The starting design was a nanobody modelled against a DUF2969 family protein from Ligilactobacillus, possibly a single domain of it.

Target sequence: MSKKDKNIQITEREKMVDGKLISELVTARGDVIGTVLENEARFKAVLPEGEDFVLPTREEAYGCILREYHLHHG

Starting nanobody: QVQLVESGGGLVQPGGSLRLSCAASGFTSDTLTMAWFRQAPGKEREGVSWLRGSFGITTYVDSVKDRFTISRHNANNTVYLQMNMLKPEDTAIYYCAAGDPDSHLRRPSDVEYWGQGTQVTVSS

A model of the two together, with the target as the first chain:
Amino acid sequence: MSKKDKNIQITEREKMVDGKLISELVTARGDVIGTVLENEARFKAVLPEGEDFVLPTREEAYGCILREYHLHHG
Amino acid sequence: QVQLVESGGGLVQPGGSLRLSCAASGFTSDTLTMAWFRQAPGKEREGVSWLRGSFGITTYVDSVKDRFTISRHNANNTVYLQMNMLKPEDTAIYYCAAGDPDSHLRRPSDVEYWGQGTQVTVSS
């Protein structure tokens, strides 16, 4: 198992944009690696490059963002 | 069968530190969101910090940001709240909480399981 997994700490930062609550996933260095928007019991994962995915659970949206982050940094 | 048992509370001077522990049993590690709530005298119970789901994503309310750190020790299914730079306004009963990983878990009514609480008193 890579040592990289032991050093990654992701914090969620909630903010209001146009009256909607969004969650930014942020590294310890302050880099936003993706956002999650909750809409009508679904979760939209938005990547920094602009691609997005609509998923049925919050865990899946987090997973989508984290997987893409690891691909670009591995 | 689910139990959450808090420990580590106490009396501390302003600027001091405490580490709270929440030993969880009766469920699989990281299948829920774990959280710390607190209730100050005369106030409603409020969320403080969350450790969300299997990815361990952390969230904090602004009043404790950069002073409190939530973490999980995977080997013993225990969640910690490291509290630094404590202020008198942090005085409260602190509760370990657990709930659905897809929930915001922001309101006490969202919480599925509660611990019994541990008192933290910050007194000058």
């Amino acid at each position: 198992m890579s040592k990289k997994d032991k050093n990654i700490q992701i914090t969620e930062r909630e903010k209001m944009v146009d009256g909607k609550l969004i969650s930014e996933l942020v590294t310890a260095r302050g880099d936003v690696i993706g956002t999650v928007l909750e809409n009508e019991a679904r979760f939209k994962a938005v990547l920094p490059e602009g691609e997005d995915f609509v998923l049925p659970t919050r865990e899946e949206a987090y997973g989508c963002i984290l997987r893409e982050y690891h691909l670009h940094h591995g | 069968q689910v139990q959450l048992v808090e420990s580590g509370g106490g009396l501390v001077q302003p600027g001091g530190s405490l580490r709270l522990s929440c030993a969880a049993s009766g469920f699989t590690s990281d299948t829920l969101t774990m959280a710390w709530f607190r209730q100050a005298p005369g106030k409603e119970r409020e969320g403080v910090s969350w450790l969300r789901g299997s990815f361990g994503i952390t969230t904090y309310v602004d009043s404790v940001k950069d002073r409190f750190t939530i973490s999980r020790h995977n080997a013993n299914n225990t969640v910690y709240l490291q509290m630094n730079m404590l202020k008198p306004e942090d005085t409260a009963i602190y509760y370990c909480a657990a709930g659905d990983p897809d929930s915001h878990l922001r309101r006490p009514s969202d919480v599925e399981y509660w611990g019994q609480g541990t008192q933290v008193t910050v007194s000058s």

The binder's CDR2 loop made most of the contacts. Its Thr58 paired backbone to backbone with the target strand at Ile10 and Glu12, and Arg52 formed a salt bridge with target Glu12. Binder Phe55 lay against the target helix bearing Glu59, Tyr62, Gly63 and Leu66, while Ile57 spanned strand and helix. From CDR3, Pro101, Asp102 and His104 gathered around target Arg58 and Glu59.

Residues are numbered sequentially along each chain, without an antibody numbering scheme. All structures and outcomes here are computed predictions, plausible but untested by experiment.

## D102A/R106Y

Binder Asp102 rested against target Thr57 and Arg58, hydrogen bonding with the latter, while binder Arg106 only grazed target Glu14. The double substitution scored far below the starting design. The model could not place this variant with confidence. Losing the polar side chain at 102 may have mattered, but either substitution could have been responsible.

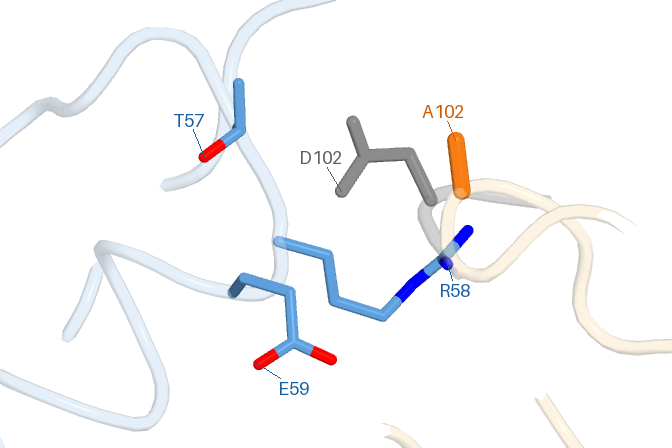
D102A beside target Thr57, Arg58 and Glu59, with the old side chain in gray, the new one in orange and target residues in blue. Only one of the repeated predictions is pictured each time, with dashes for its possible hydrogen bonds; a bond that most other predictions lack is treated as absent in the text.

## D102N

Binder Asp102, hydrogen bonded to target Arg58, was changed to its neutral counterpart, asparagine. This was predicted to boost binding, and the variant became the working design. Asn102 kept the hydrogen bonds and the contact with target Thr57, while binder Thr59 and His104 gained packing against target Glu14. An amide probably preserved useful geometry while removing a negative charge near target Glu59.

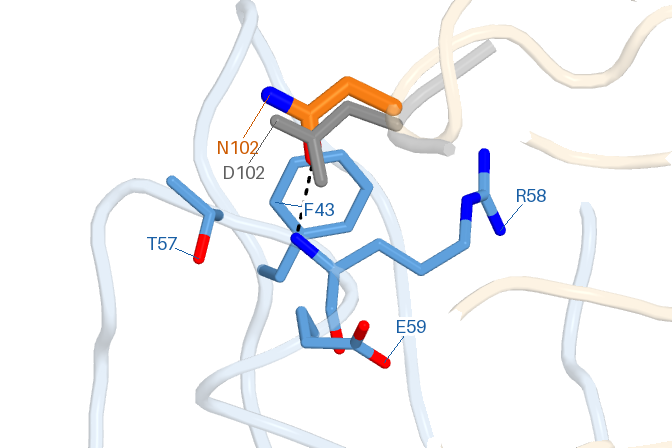
D102N with target Phe43, Thr57, Arg58 and Glu59.

## I57F/S103E

Binder Ile57 nestled among target Ile10, Glu12, Leu25 and Tyr62, and Ser103 brushed target Arg58. Replacing both was predicted to be severely damaging. No reliable binding arrangement emerged. A phenyl ring may have been too large for the space between strand and helix, though its effect could not be separated from that of the added glutamate.

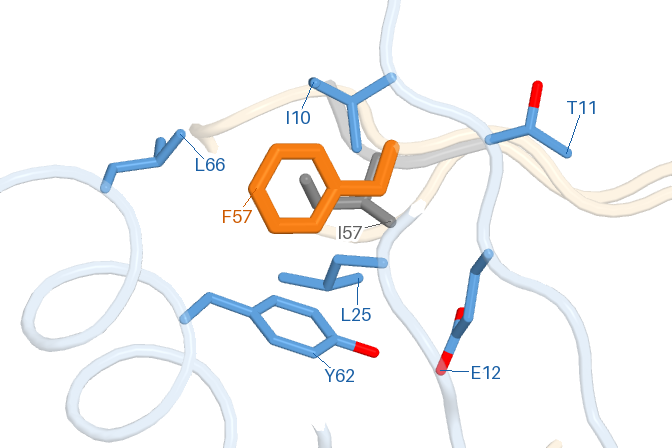
I57F among target Ile10, Glu12, Leu25, Tyr62 and Leu66.

## R52K/G56Q

In the working design, Arg52 formed salt bridges with target Glu12 and Glu14 and leaned on Tyr62, while binder Gly56 made a backbone hydrogen bond to target Gln9. The variant was inferior by the score. Lys52 and Gln56 retained all those interactions, so the contacts did not explain the decline or point to either substitution.

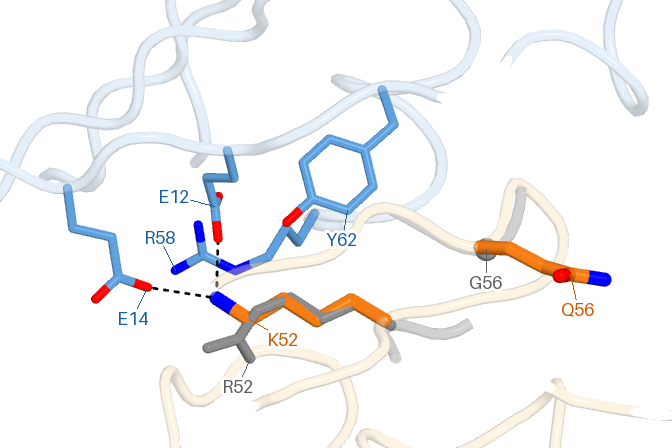
R52K/G56Q with target Glu12, Glu14, Arg58 and Tyr62.

## S29I

Ser29, in the binder's CDR1, had no lasting contact with the target. Isoleucine here scored above the working design and was carried forward. Ile29 made no steady contact either, and binder Thr59 and His104 lost packing against target Glu12 and Leu21, respectively. The contacts left the gain unexplained, although an effect on loop shape was possible.

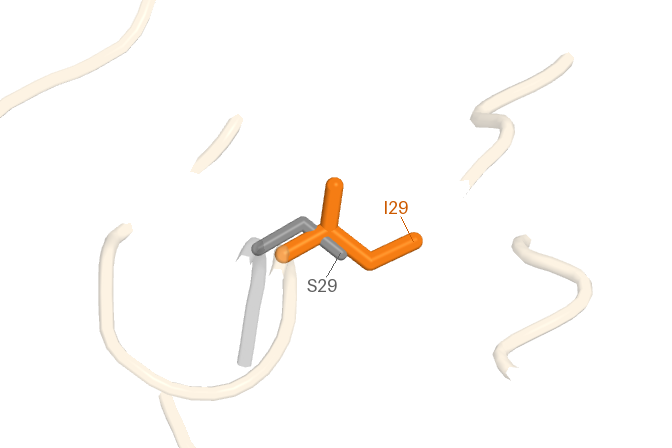
S29I, with no target residue near enough to be drawn.

## S103Y

Binder Ser103 sat at the fringe of the interface, just reaching target Arg58. Tyrosine was predicted to diminish binding sharply. The ring found no stable partner on the target, though binder His104 regained contact with target Leu21. The extra bulk may have disturbed CDR3 without offering anything in return.

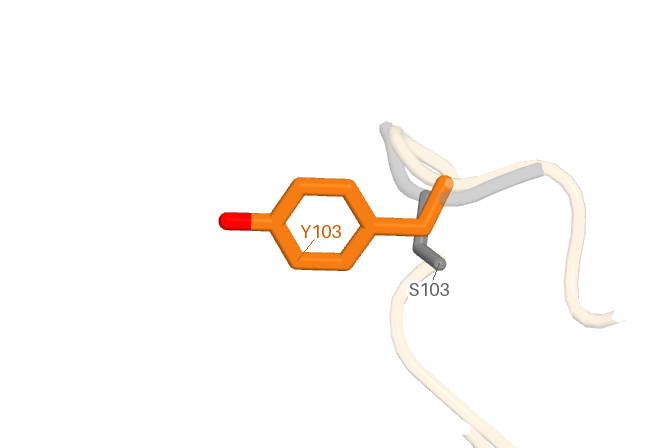
S103Y, with no target residue within drawing range.

## F55L

Binder Phe55 covered Glu59, Tyr62, Gly63 and Leu66 on the target helix. The leucine variant scored below the working design. Leu55 reached only Tyr62 and Leu66, suggesting that, with the rest of the binder as it stood, the smaller side chain covered the helix less effectively.

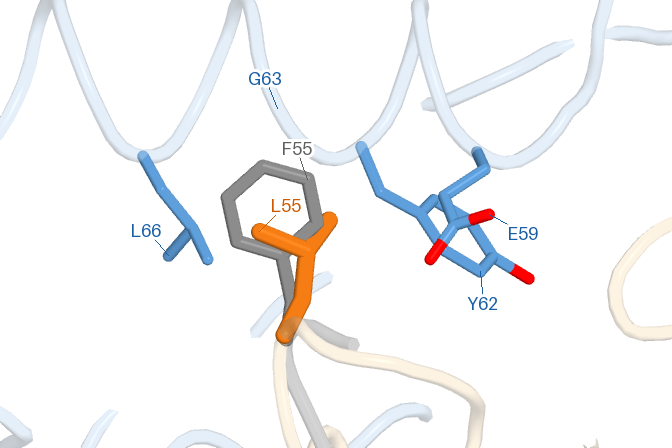
F55L against target Glu59, Tyr62, Gly63 and Leu66.

## S54M

Binder Ser54 hydrogen bonded to target Glu59 through both its backbone and its hydroxyl. Methionine was predicted to be tolerated, scoring about level, and the working design kept serine. Met54 preserved only the backbone bond, and binder Phe55 lost its packing against Glu59. The hydroxyl therefore appeared dispensable.

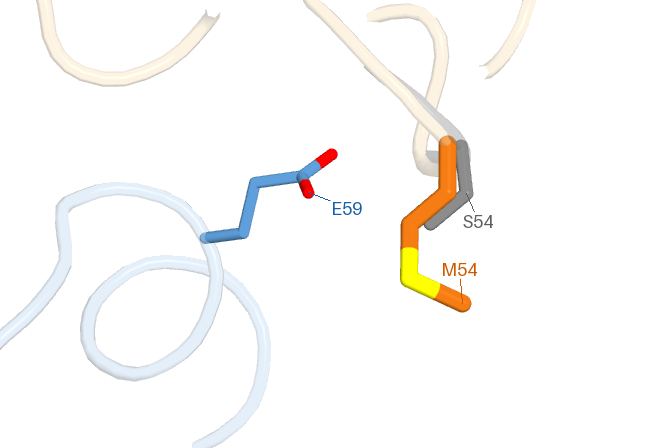
S54M next to target Glu59.

## F55L/P101S

This variant paired leucine at the binder's helix-facing Phe55 with serine at Pro101, which lightly touched target Arg58 and Glu59. By the score, it was inferior to the working design. Leu55 contacted target Glu59, Tyr62 and Leu66, and Ser101 skimmed Arg58. Backbone hydrogen bonds from binder Gly56 to target Gln9 and from binder Thr58 to target Ile10 disappeared. Looser strand pairing may have contributed, but F55L had already scored lower alone.

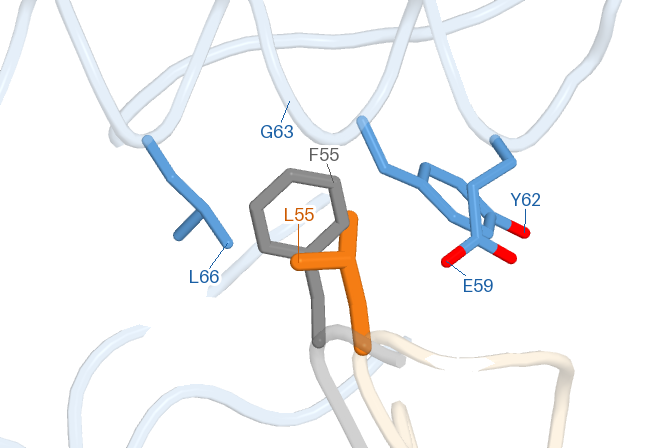
F55L, from the F55L/P101S variant, with target Glu59, Tyr62, Gly63 and Leu66.

## T58K

Besides pairing with the target strand, binder Thr58 used its hydroxyl to bond with target Thr11 and the backbone of Ile10. Lysine scored far below the working design. The backbone pairing survived and Lys58 reached target Gln9, but the hydroxyl's bonds were gone, as was the bond from binder Gly56 to Gln9. Threonine probably suited this site through both its short-range hydrogen bonds and its preference for strands.

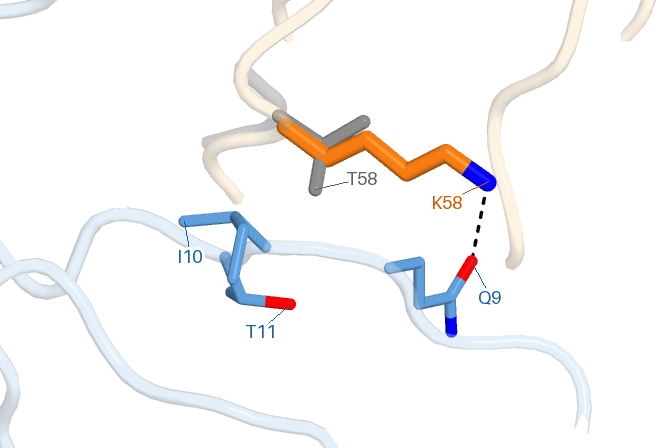
T58K alongside target Gln9, Ile10 and Thr11.

## G53M

Binder Gly53 made only glancing contact with target Glu59. Giving it a methionine side chain was predicted to be highly damaging. Met53 packed against Glu59, but binder Phe55 no longer did, and binder Thr58 and Tyr60 lost interactions with target Thr11. The loop may have needed glycine's small size or backbone freedom to sit well.

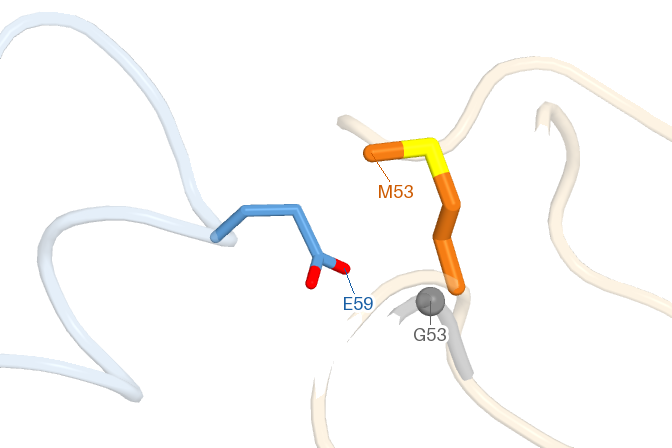
G53M beside target Glu59.

## N102G

Binder Asn102 touched target Thr57 and hydrogen bonded with Arg58. With glycine in its place, the design was far inferior by the score. Gly102 held no steady contact with the target. Removing the amide and making the loop more flexible likely cost CDR3 its hold at the start of the target helix.

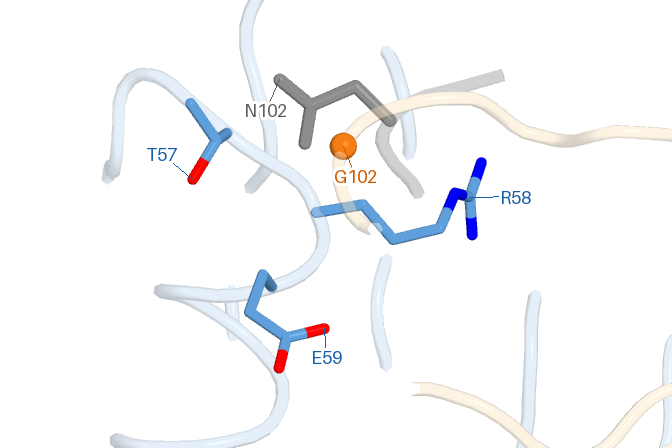
N102G near target Thr57, Arg58 and Glu59.

## R52Y

Binder Arg52 paired with target Glu12 and Glu14 and lay against Tyr62, close to the like charge of target Arg58. Tyrosine was predicted to diminish binding greatly. Tyr52 kept the Tyr62 contact but could not form salt bridges, and a new bridge from binder Arg106 to target Glu12 evidently did not compensate. This acidic patch seemed to favor a positive charge at 52.

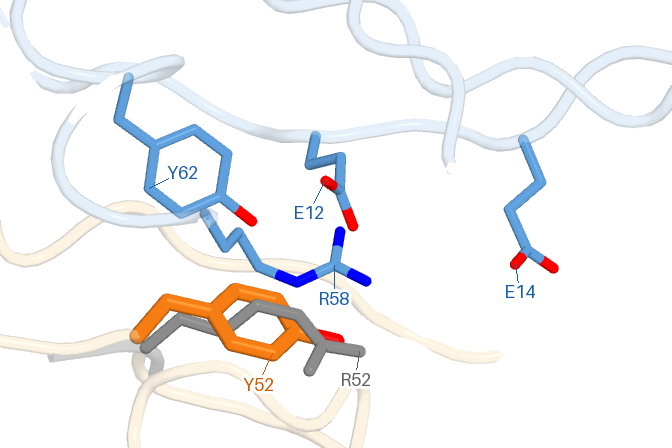
R52Y among target Glu12, Glu14, Arg58 and Tyr62.

## D30T/F55L

Asp30 in the binder's CDR1 had no persistent target contact, whereas Phe55 stretched along the target helix. Substituting both gave a score below the working design's. Thr30 stayed out of the interface, and Leu55 packed only against target Tyr62. Reduced helix coverage was again a likely cause, with no sign of rescue by D30T.

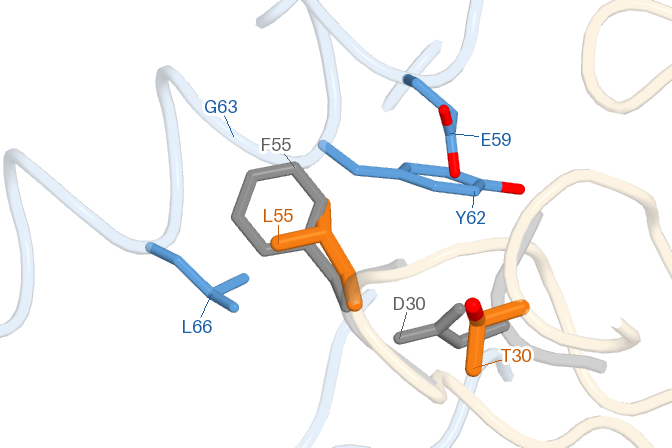
D30T/F55L with target Glu59, Tyr62, Gly63 and Leu66.

## T33V/F55L

Here leucine at the helix-facing Phe55 came with valine at Thr33, another binder CDR1 residue without a persistent target contact. The combination was predicted to be advantageous and became the working design.

Val33 made no steady contact itself, but Leu55 now covered target Glu59, Tyr62, Gly63 and Leu66. Binder Ile57 reached target Leu66, and binder Thr58 bonded to target Gln9. Binder Arg52 traded its salt bridge with target Glu12 for one with Glu59, which lost its hydrogen bonds to binder Ser54. Since F55L alone had scored lower, valine apparently made the difference, perhaps by shifting how CDR2 sat. T33V was never tried alone.

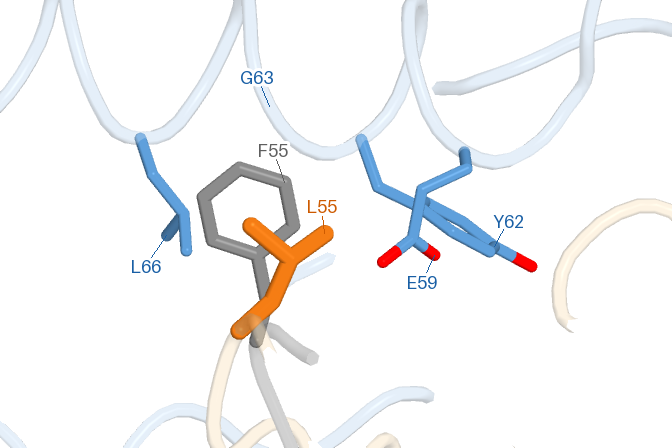
F55L, from the T33V/F55L variant, against target Glu59, Tyr62, Gly63 and Leu66.

## H104Y

Binder His104 hydrogen bonded to target Glu14 and rested on Arg58. Tyrosine left the score essentially unchanged and was not adopted. Tyr104 kept both interactions and added packing against target Glu14 and Leu21. Either polar ring seemed adequate, and the extra contact brought no predicted benefit.

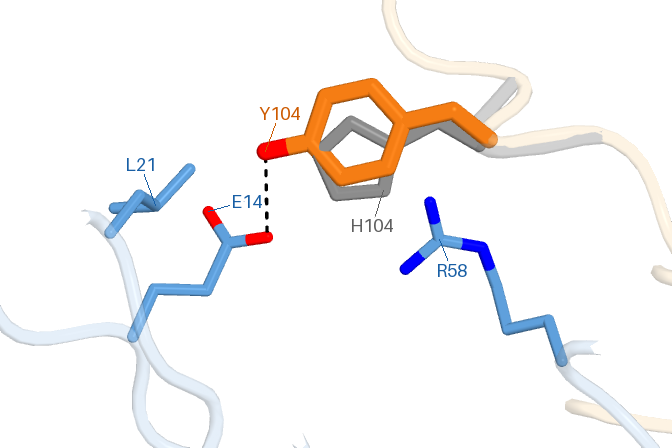
H104Y with target Glu14, Leu21 and Arg58.

## L55Y

Binder Leu55 lay across target Glu59, Tyr62, Gly63 and Leu66. The tyrosine variant scored far below the working design. Tyr55 touched the same residues, but binder Ile57 lost target Leu66, and binder Arg52 switched from target Glu59 back to Glu12. The longer, hydroxyl-tipped ring may have fitted this largely nonpolar patch poorly and displaced the loop.

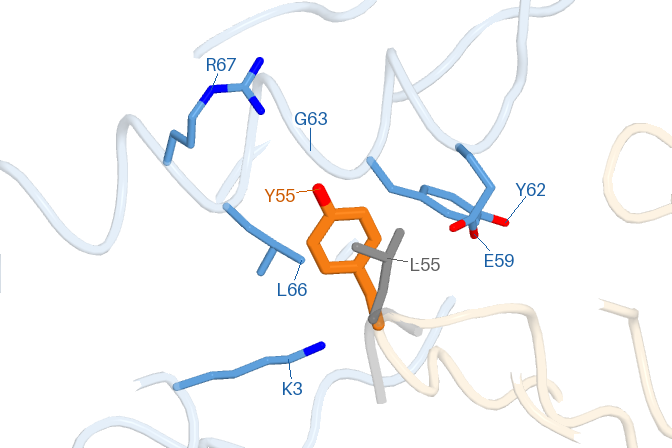
L55Y with target Lys3, Glu59, Tyr62, Gly63, Leu66 and Arg67.

## L55F/N102K

Binder Leu55, on the target helix, was returned to phenylalanine, and Asn102, now packing only against target Thr57, became lysine. Together they were predicted to diminish binding substantially. Both new side chains kept their predecessors' contacts, but binder Ile57 lost target Leu66, binder Thr58 lost target Gln9, and binder Arg52 swapped target Glu59 for Glu12. Phenylalanine may have undone the CDR2 shift, or lysine may have been unfavorable near target Arg58; the variant did not distinguish these.

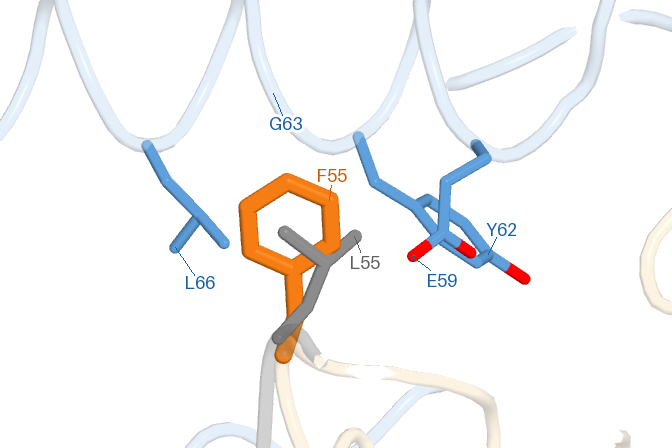
L55F facing target Glu59, Tyr62, Gly63 and Leu66.

## The final design

The best design overall was S29I/T33V/F55L/D102N. It scored far above the start, and its interface was modelled with confidence.

Final nanobody: QVQLVESGGGLVQPGGSLRLSCAASGFTIDTLVMAWFRQAPGKEREGVSWLRGSLGITTYVDSVKDRFTISRHNANNTVYLQMNMLKPEDTAIYYCAAGDPNSHLRRPSDVEYWGQGTQVTVSS

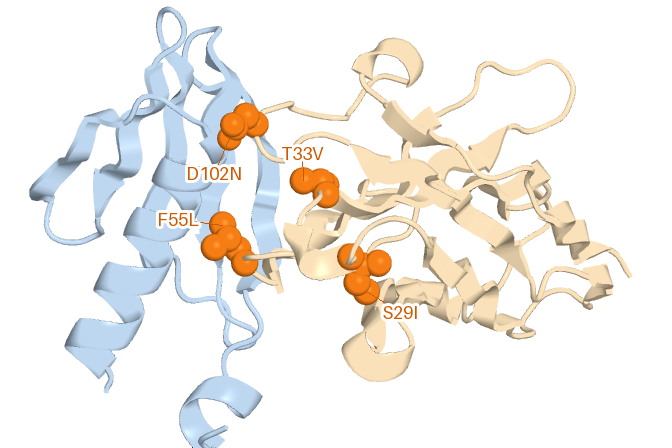
The whole final complex, with the target in pale blue, the binder in pale orange and side chains that differ from the start as orange spheres.

## What this target wants

The predictions favored a binder whose CDR2 gripped both the target's strand and its helix. Threonine at binder position 58 supplied strand pairing and hydroxyl bonds, while nonpolar side chains at 55 and 57 covered target Ile10, Leu25, Tyr62 and Leu66. At 55, leucine came out ahead only alongside Val33; with Thr33, phenylalanine was preferred. Position 52 appeared to need a positive charge near the target's glutamates, and the best design kept arginine.

In CDR3, the predictions favored a compact, neutral, polar asparagine at 102, beside target Thr57, and accepted histidine or tyrosine at 104. Positions without steady contacts counted too, as isoleucine at binder position 29 showed.

The clearest things to avoid in the binder were bulk at Gly53 or Ser103, tyrosine at 52 or 55, lysine at 58 and glycine at 102.